Researcher: The target is a DUF402 domain-containing protein from Actinomycetes, with this sequence: MRCYWDEDDIWFHFEVNAEGWVTRQIELQGPELTPIAAASLDEDDHRFGMTAELPVQEWEGHDPEQLTAEEFEQLWDMARRQIAARPA

The starting design, a 94-residue minibinder, is: SKEEFKVAKEIYREVNEFKREQGIPNFIPLDALFRYALEAYIEGNEKEYERYVKKALKYAKRKLTKEQYELFKEYFEKALEEFKKRIEEIRKKQ

Predicted complex (target, then binder):
């Protein structure tokens, strides 16, 4: 699923397991959709950010849109590559 | 550092557990601002850290009830002070 936050111009993309927990998360900012996060649950690499840690059943005001697994994987691969390629 | 990032994740989790205990709803922008503040501090960007903290509290004041906001603010600020203290302890050992 994906959500938009207009104040900071950020698209949030979430892969969610059957229990409602986020397992992977992509954040794209600005008109060029610049990756700012591509986080995996339990990964200890600060470059990629953090997943949200509350189950989606506890979320309010987010107005989610559907996202296919194919669309998510394409964004994930692109975001992981771009973030990994950045100088520290 | 990896140590600092683990501390950030611990602090983030503690605040989230507090929100769950108090029945405080989760809003994606507030959650993100908190994560961004922690990350900015680790990167040594204290200006962005302060900006994100202020934005987080402003967002929370707008979206939460007065009672929820007061509980959140108190815990959130205490958690951030603990976070900064632990980060400085790690940096002092270098």
């Amino acid at each position: 699923m994906r959500c938009y936050w207009d104040e900071d111009d950020i698209w949030f993309h979430f892969e969610v397991n059957a229990e409602g927990w986020v397992t992977r998360q992509i954040e794209l900012q600005g008109p060029e959709l610049t990756p700012i996060a591509a986080a995996s649950l339990d990964e200890d690499d600060h470059r990629f950010g953090m997943t949200a840690e509350l189950p989606v059943q506890e979320w309010e005001g987010h107005d989610p849109e559907q996202l296919t697994a194919e669309e998510f994987e394409q964004l994930w691969d692109m975001a992981r590559r771009q973030i990994a390629a950045r100088p520290a | 550092s990896k140590e600092e990032f683990k501390v950030a994740k611990e602090i983030y989790r503690e605040v989230n557990e507090f929100k769950r205990e108090q029945g405080i709803p989760n809003f994606i922008p507030l959650d993100a601002l908190f994560r961004y503040a922690l990350e900015a501090y680790i990167e040594g960007n204290e200006k962005e850290y302060e900006r994100y903290v202020k934005k987080a509290l402003k967002y929370a004041k707008r979206k939460l009830t007065k009672e929820q906001y007061e509980l959140f603010k108190e815990y959130f600020e205490k958690a951030l002070e603990e976070f900064k203290k632990r980060i400085e302890e790690i940096r002092k050992k270098q």

What is the site like?

Modeller: The target's strands present a hydrophobic patch around C3, W5, F12 and F14, beside W59. Its loops expose M50 and L54 among acidic residues such as E7, D44 and E53. The binder covers these with its first three helices and the loop after helix 1. All structures here are computed, and the binding effects are predicted from them rather than measured. Each variant is compared with the reference, the best design so far.

Researcher: Is F5H, R13N, I28M and R35T together bad news for predicted binding?

Modeller: Yes, very bad news. In the reference, binder F5 and I28 lie against target M50 and the hydrophobic patch respectively, while R13 and R35 pair with target E53 and E27. The variant cannot be placed reliably, so no single loss can be blamed.

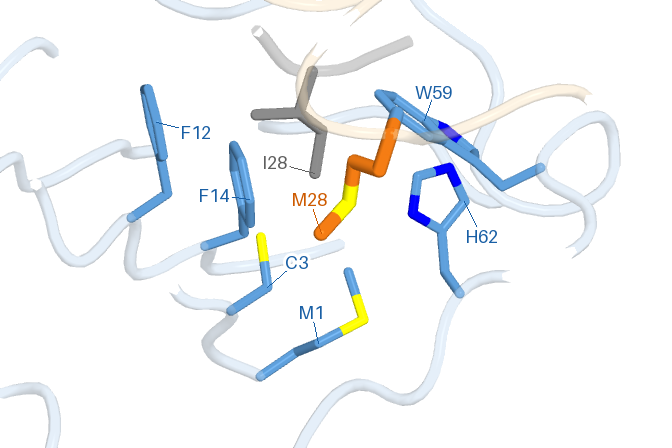
I28M near target F12, F14 and W59, with the old side chain gray, the new one orange and target residues blue. Dashes in these pictures mark polar contacts in a single prediction; some don't hold up in repeat predictions, and the text doesn't count them.

Researcher: Do N26P, L33R and R35W improve modelled recognition of the target?

Modeller: No, it worsens sharply, leaving no dependable arrangement. The backbone of binder loop residue N26 hydrogen-bonds to target E58 and E60, and proline lacks an amide hydrogen to donate. Putting a charge where L33 meets target W5 may also hurt.

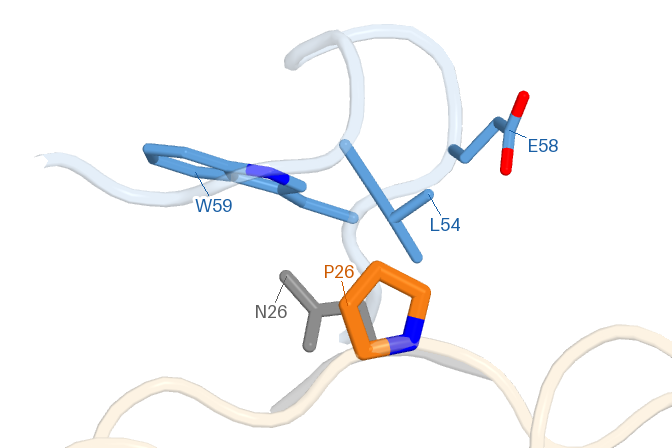
N26P beside target L54, E58 and W59.

Researcher: Are K6R, Y12H, P29G and E39I predicted to favour binding?

Modeller: No, they are unfavourable together. R6 gains a salt bridge to target D44 and I39 meets target G49, but H12 drops the hydrogen bond to target E53's backbone. G29 nearly loses target W5, and may also loosen the start of helix 2.

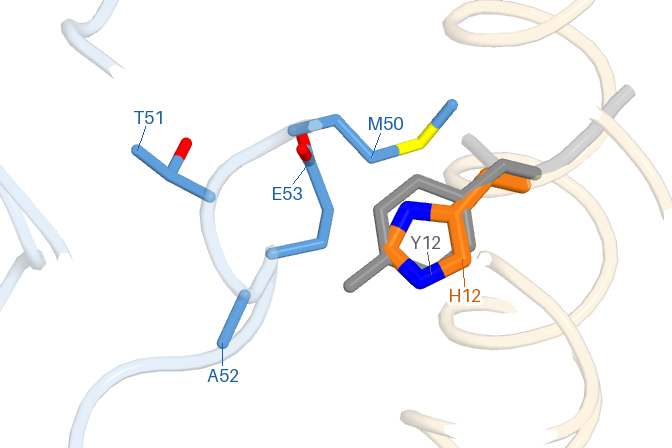
Y12H beside target M50, A52 and E53.

Researcher: Are F5Q, R13K and Y36W likely to strengthen binding?

Modeller: No, they are predicted to weaken it. On helix 2, W36 keeps a hydrogen bond to target E27 and spreads onto target W5, F12 and I36. Losses on helix 1 may outweigh that: Q5 leaves target M50, and K13 touches target E53 without a salt bridge.

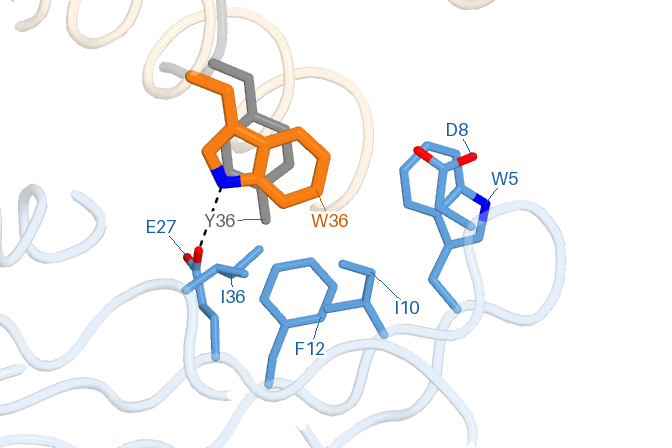
Y36W among target W5, I10, F12 and E27.

Researcher: Is computed binding enhanced in the F5V, A8L and K19M variant?

Modeller: No, it is diminished. L8 reaches target M50, and position 19 has little contact to lose. F5, however, spans target D44, D45, H46 and M50, whereas valine retains only H46, suggesting that it fits this surface less well.

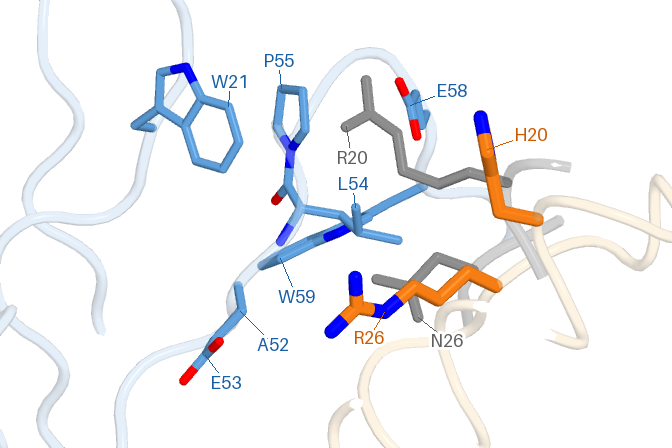
F5V and A8L near target D44, H46 and M50.

Researcher: Do K9H, R13N, R20H and N26R strengthen predicted binding?

Modeller: No, it gets much weaker, and the binder's placement becomes uncertain. K9, R13 and R20 line helix 1 and form salt bridges with target D44, E53 and E58. Removing those charges together plausibly spoils the match to this acidic surface, though the loop mutation may contribute.

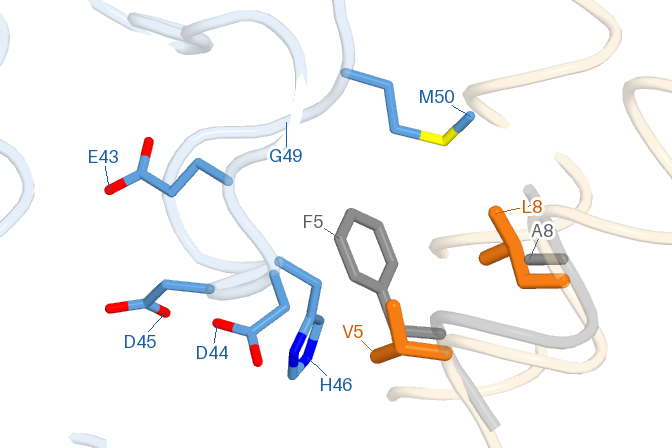
Wait

Researcher: Are K6R, Y12K, I28Y and G44N bad news for modelled binding?

Modeller: No, they are good news, and this variant becomes the reference. Y28 keeps isoleucine's partners in the hydrophobic patch, adds target W5 and hydrogen-bonds to target Y4's backbone. R6 pairs with target D44. K12 stays against target M50 but loses tyrosine's hydrogen bond, and loop residue N44 makes no lasting contact. The aromatic ring and added positive charge may both help, but neither is isolated.

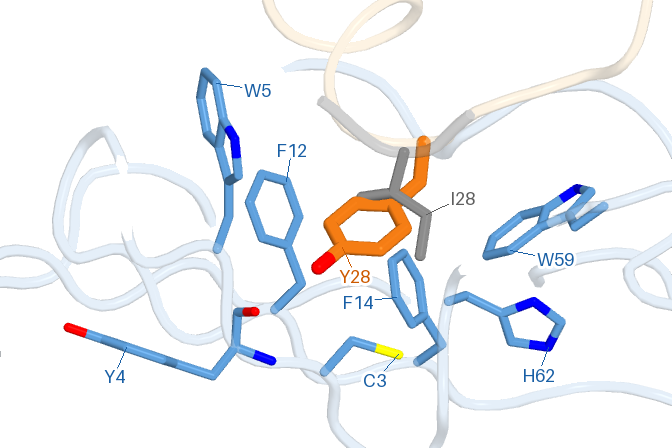
I28Y among target Y4, W5, F12, F14 and W59.

Researcher: Do N26Y, R35A and E39I confer better predicted recognition?

Modeller: Yes, it improves, and all three are carried into the reference. Y26 preserves the loop's contacts with target E53, L54, W59 and E60. A35 gives up the salt bridge to target E27 but still meets target M50, while I39 covers target H46 and G49. Binder K12 now bonds to target T51's backbone and pairs with E53, although Y28 loses target Y4 and W5. Removing an acid at position 39 may suit this acidic target.

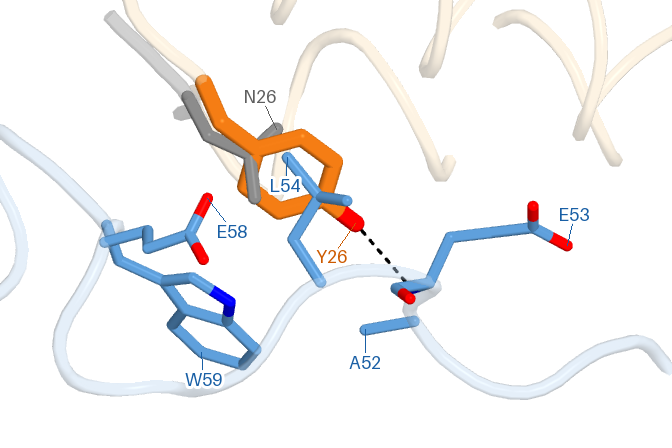
N26Y beside target E53, L54 and W59.

Researcher: Are N16H, P29W and A35V favourable for computed binding?

Modeller: No, they are strongly unfavourable. H16 settles against target E53, and W29 and V35 retain target W5 and M50. Farther along helix 2, however, L38 loses target M50 and I39 loses target G49. The bulkier side chains may keep that helix from seating closely.

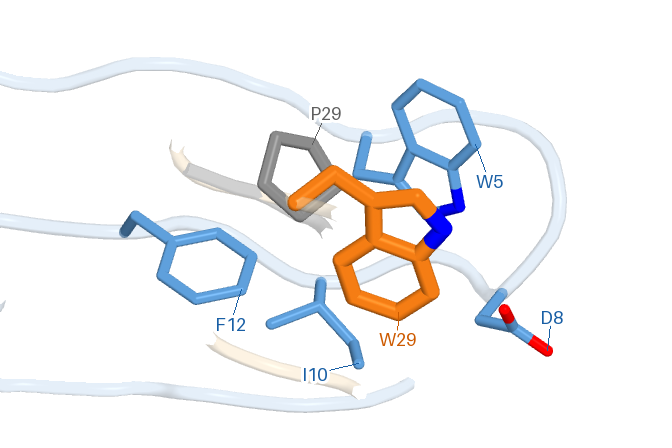
P29W near target W5, I10 and F12.

Researcher: Are F5Y, R20K and D31Y likely to tighten binding?

Modeller: No, the prediction is far weaker binding. Y5 adds a hydrogen bond to target G49's backbone, and Y31 meets target E53. K20 keeps the salt bridge to target E58 but leaves L54, while binder K12 and L38 lose their links to target T51 and M50. These modest shifts do not readily explain so large a drop.

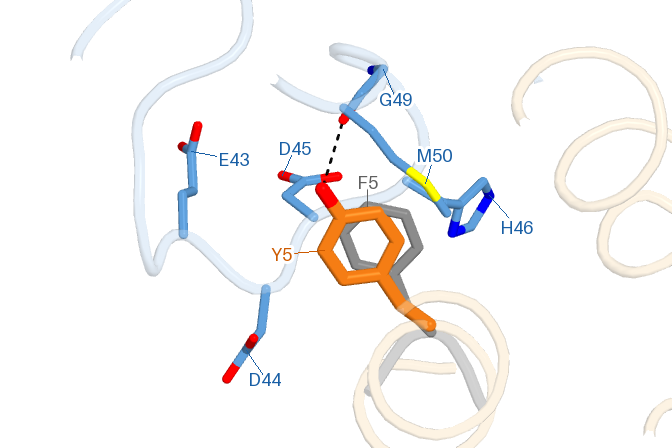
F5Y beside target D44, H46, G49 and M50.

Researcher: Is modelled binding enhanced by K12F, Y28L, A32T and I39E?

Modeller: No, it is greatly diminished. Phenylalanine at binder position 12 cannot make lysine's polar bonds to target T51 and E53. L28 no longer reaches target C3 or H62, and E39 only grazes the surface. T32 adds target W5, but poorer coverage and a more negative binder probably outweigh that.

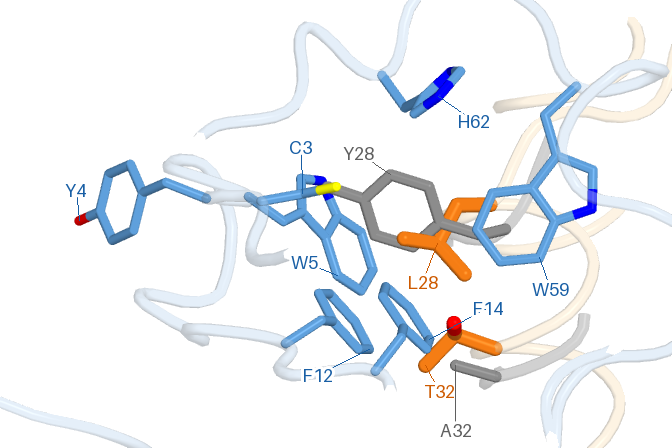
Y28L and A32T among target C3, W5, F12 and H62.

Researcher: Do R20P, Y28F, Y36F and E43M strengthen computed binding?

Modeller: No, it gets weaker. F28 keeps all of tyrosine's partners, so the cost may lie elsewhere. P20 removes the salt bridge to target E58 and could distort helix 1. On helix 2, F36 and M43 forfeit hydrogen bonds to target E27 and H46 respectively.

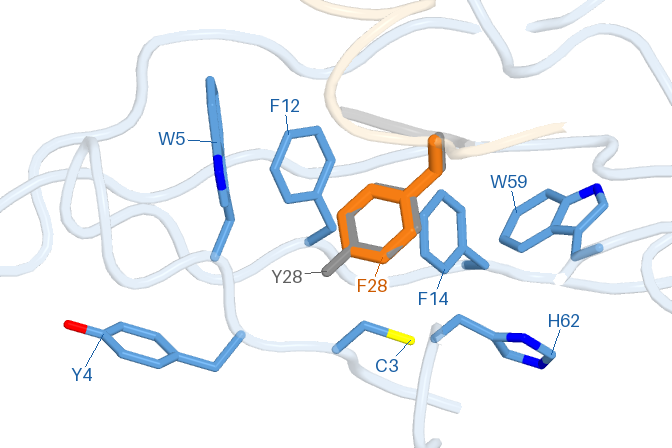
Y28F among target F12, F14, W59 and H62.

Researcher: Are Y59F, R62K, K85R and I87V bad news for predicted binding?

Modeller: No, neither good nor bad, so the reference stays. On helix 3, F59 still rests against target W5 and K62 still pairs with target E7, suggesting that a ring and a positive charge suffice there. The other mutations sit on helix 4, off the interface.

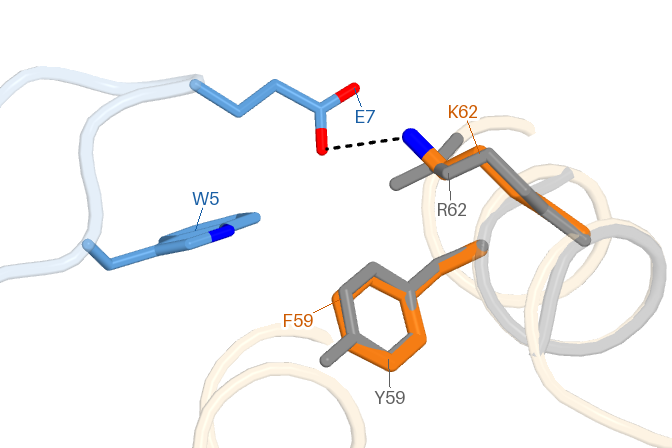
Y59F and R62K beside target W5 and E7.

Researcher: Do F5M, P29A and A35L improve modelled recognition?

Modeller: No, it worsens greatly. M5 loses target D45 and M50, while A29 keeps target W5. L35 reaches target G49, but binder I39 loses that contact and L38 loses target M50. As with valine, extra bulk at position 35 may displace its neighbours, though both variants also replace P29.

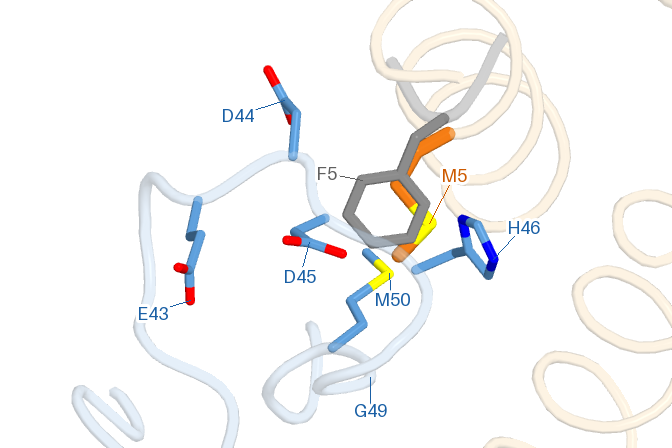
F5M near target D44, D45, H46 and M50.

Researcher: Are R6Y, Y26H and P29W expected to favour binding?

Modeller: No, they are markedly unfavourable. H26 preserves the loop's contacts, but Y6 loses target D44 altogether. W29 adds target F12 while binder L33 comes away from target W5. The lost salt bridge and crowding early in helix 2 are both plausible causes.

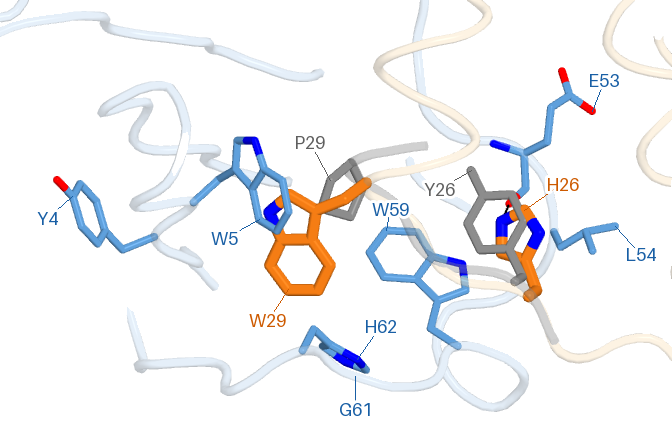
Y26H and P29W near target W5, L54 and W59.

Researcher: Are K9Y, Y26V and Y28R likely to strengthen binding?

Modeller: No, they are predicted to weaken it severely, and no trustworthy complex emerges. K9Y removes the charge that pairs with target D44, Y26V shrinks the side chain by target L54 and W59, and Y28R offers a charge to the hydrophobic patch. Any of these could contribute.

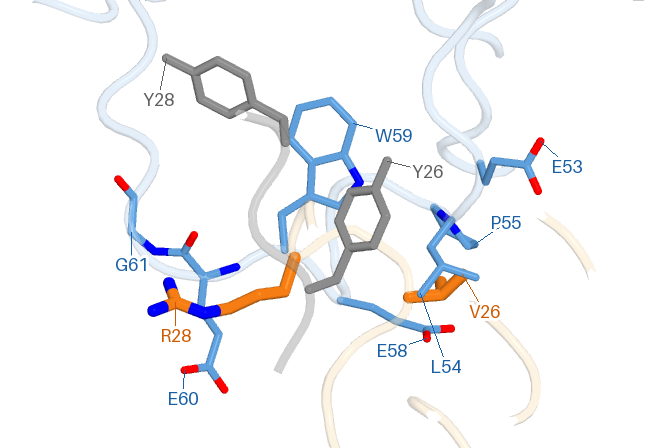
Y28R and Y26V near target L54, W59 and E60, with the variant laid onto the reference's pose.

Researcher: Is computed binding enhanced by R6S, A8L, Y26E and I42M?

Modeller: No, it is diminished. L8 gains target M50 and M42 keeps target H46, but S6 loses target D44. E26 drops the hydrogen bond to target E53's backbone, and binder K12 loses its polar bonds too. The shift toward negative charge probably suits this site poorly.

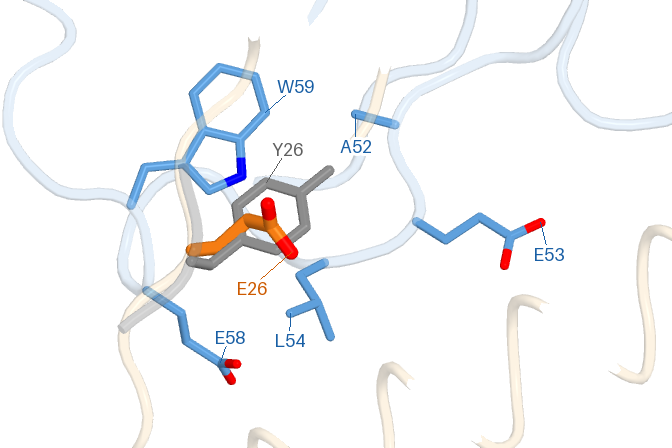
Y26E beside target E53, L54, E58 and W59.

Researcher: Do E17Q, E77L and K93S strengthen predicted binding?

Modeller: Yes, they do, and this variant becomes the reference. Position 17 on helix 1 and positions 77 and 93 on helix 4 have no persistent target contact before or after, so contacts do not explain the gain. Less negative charge overall is one possibility.

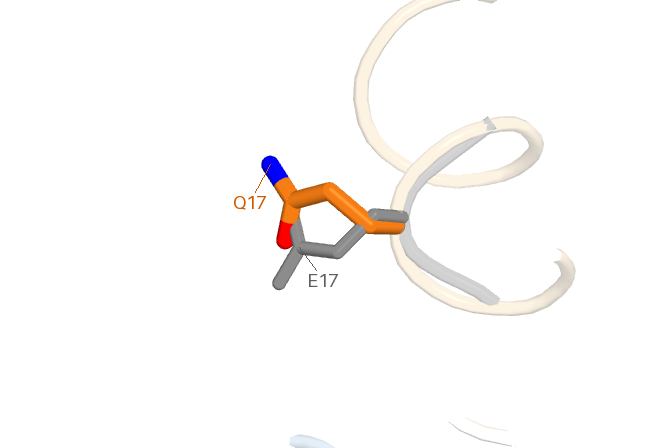
E17Q, with no target residue close enough to be drawn.

Researcher: Which design comes out best overall?

Modeller: That last variant, which is predicted to bind far better than the start. It carries K6R, Y12K, E17Q, N26Y, I28Y, R35A, E39I, G44N, E77L and K93S: SKEEFRVAKEIKREVNQFKREQGIPYFYPLDALFAYALIAYIENNEKEYERYVKKALKYAKRKLTKEQYELFKEYFLKALEEFKKRIEEIRKSQ

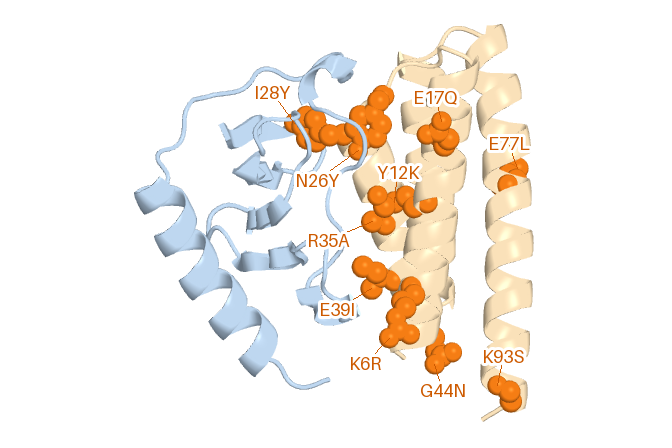
The final complex, with the target pale blue, the binder pale orange and side chains that differ from the start as orange spheres.

Researcher: What does this target want from a binder?

Modeller: The mutations come in groups, so individual preferences are inferences. The predictions favour an aromatic ring at binder position 28 in the hydrophobic patch, phenylalanine at 5 across target D44, H46 and M50, and a loop around Y26 that bonds to the target's backbone. They favour positive side chains at 6, 9, 12 and 20 facing target D44, E53 and E58, with either arginine or lysine at 62.

Along helix 2, they favour P29, a small residue at 35, isoleucine at 39 and Y36 bonded to target E27. They argue against bulk at 29 or 35, a charge at 28, acids at 26 or 39, and stripping helix 1 of its salt bridges.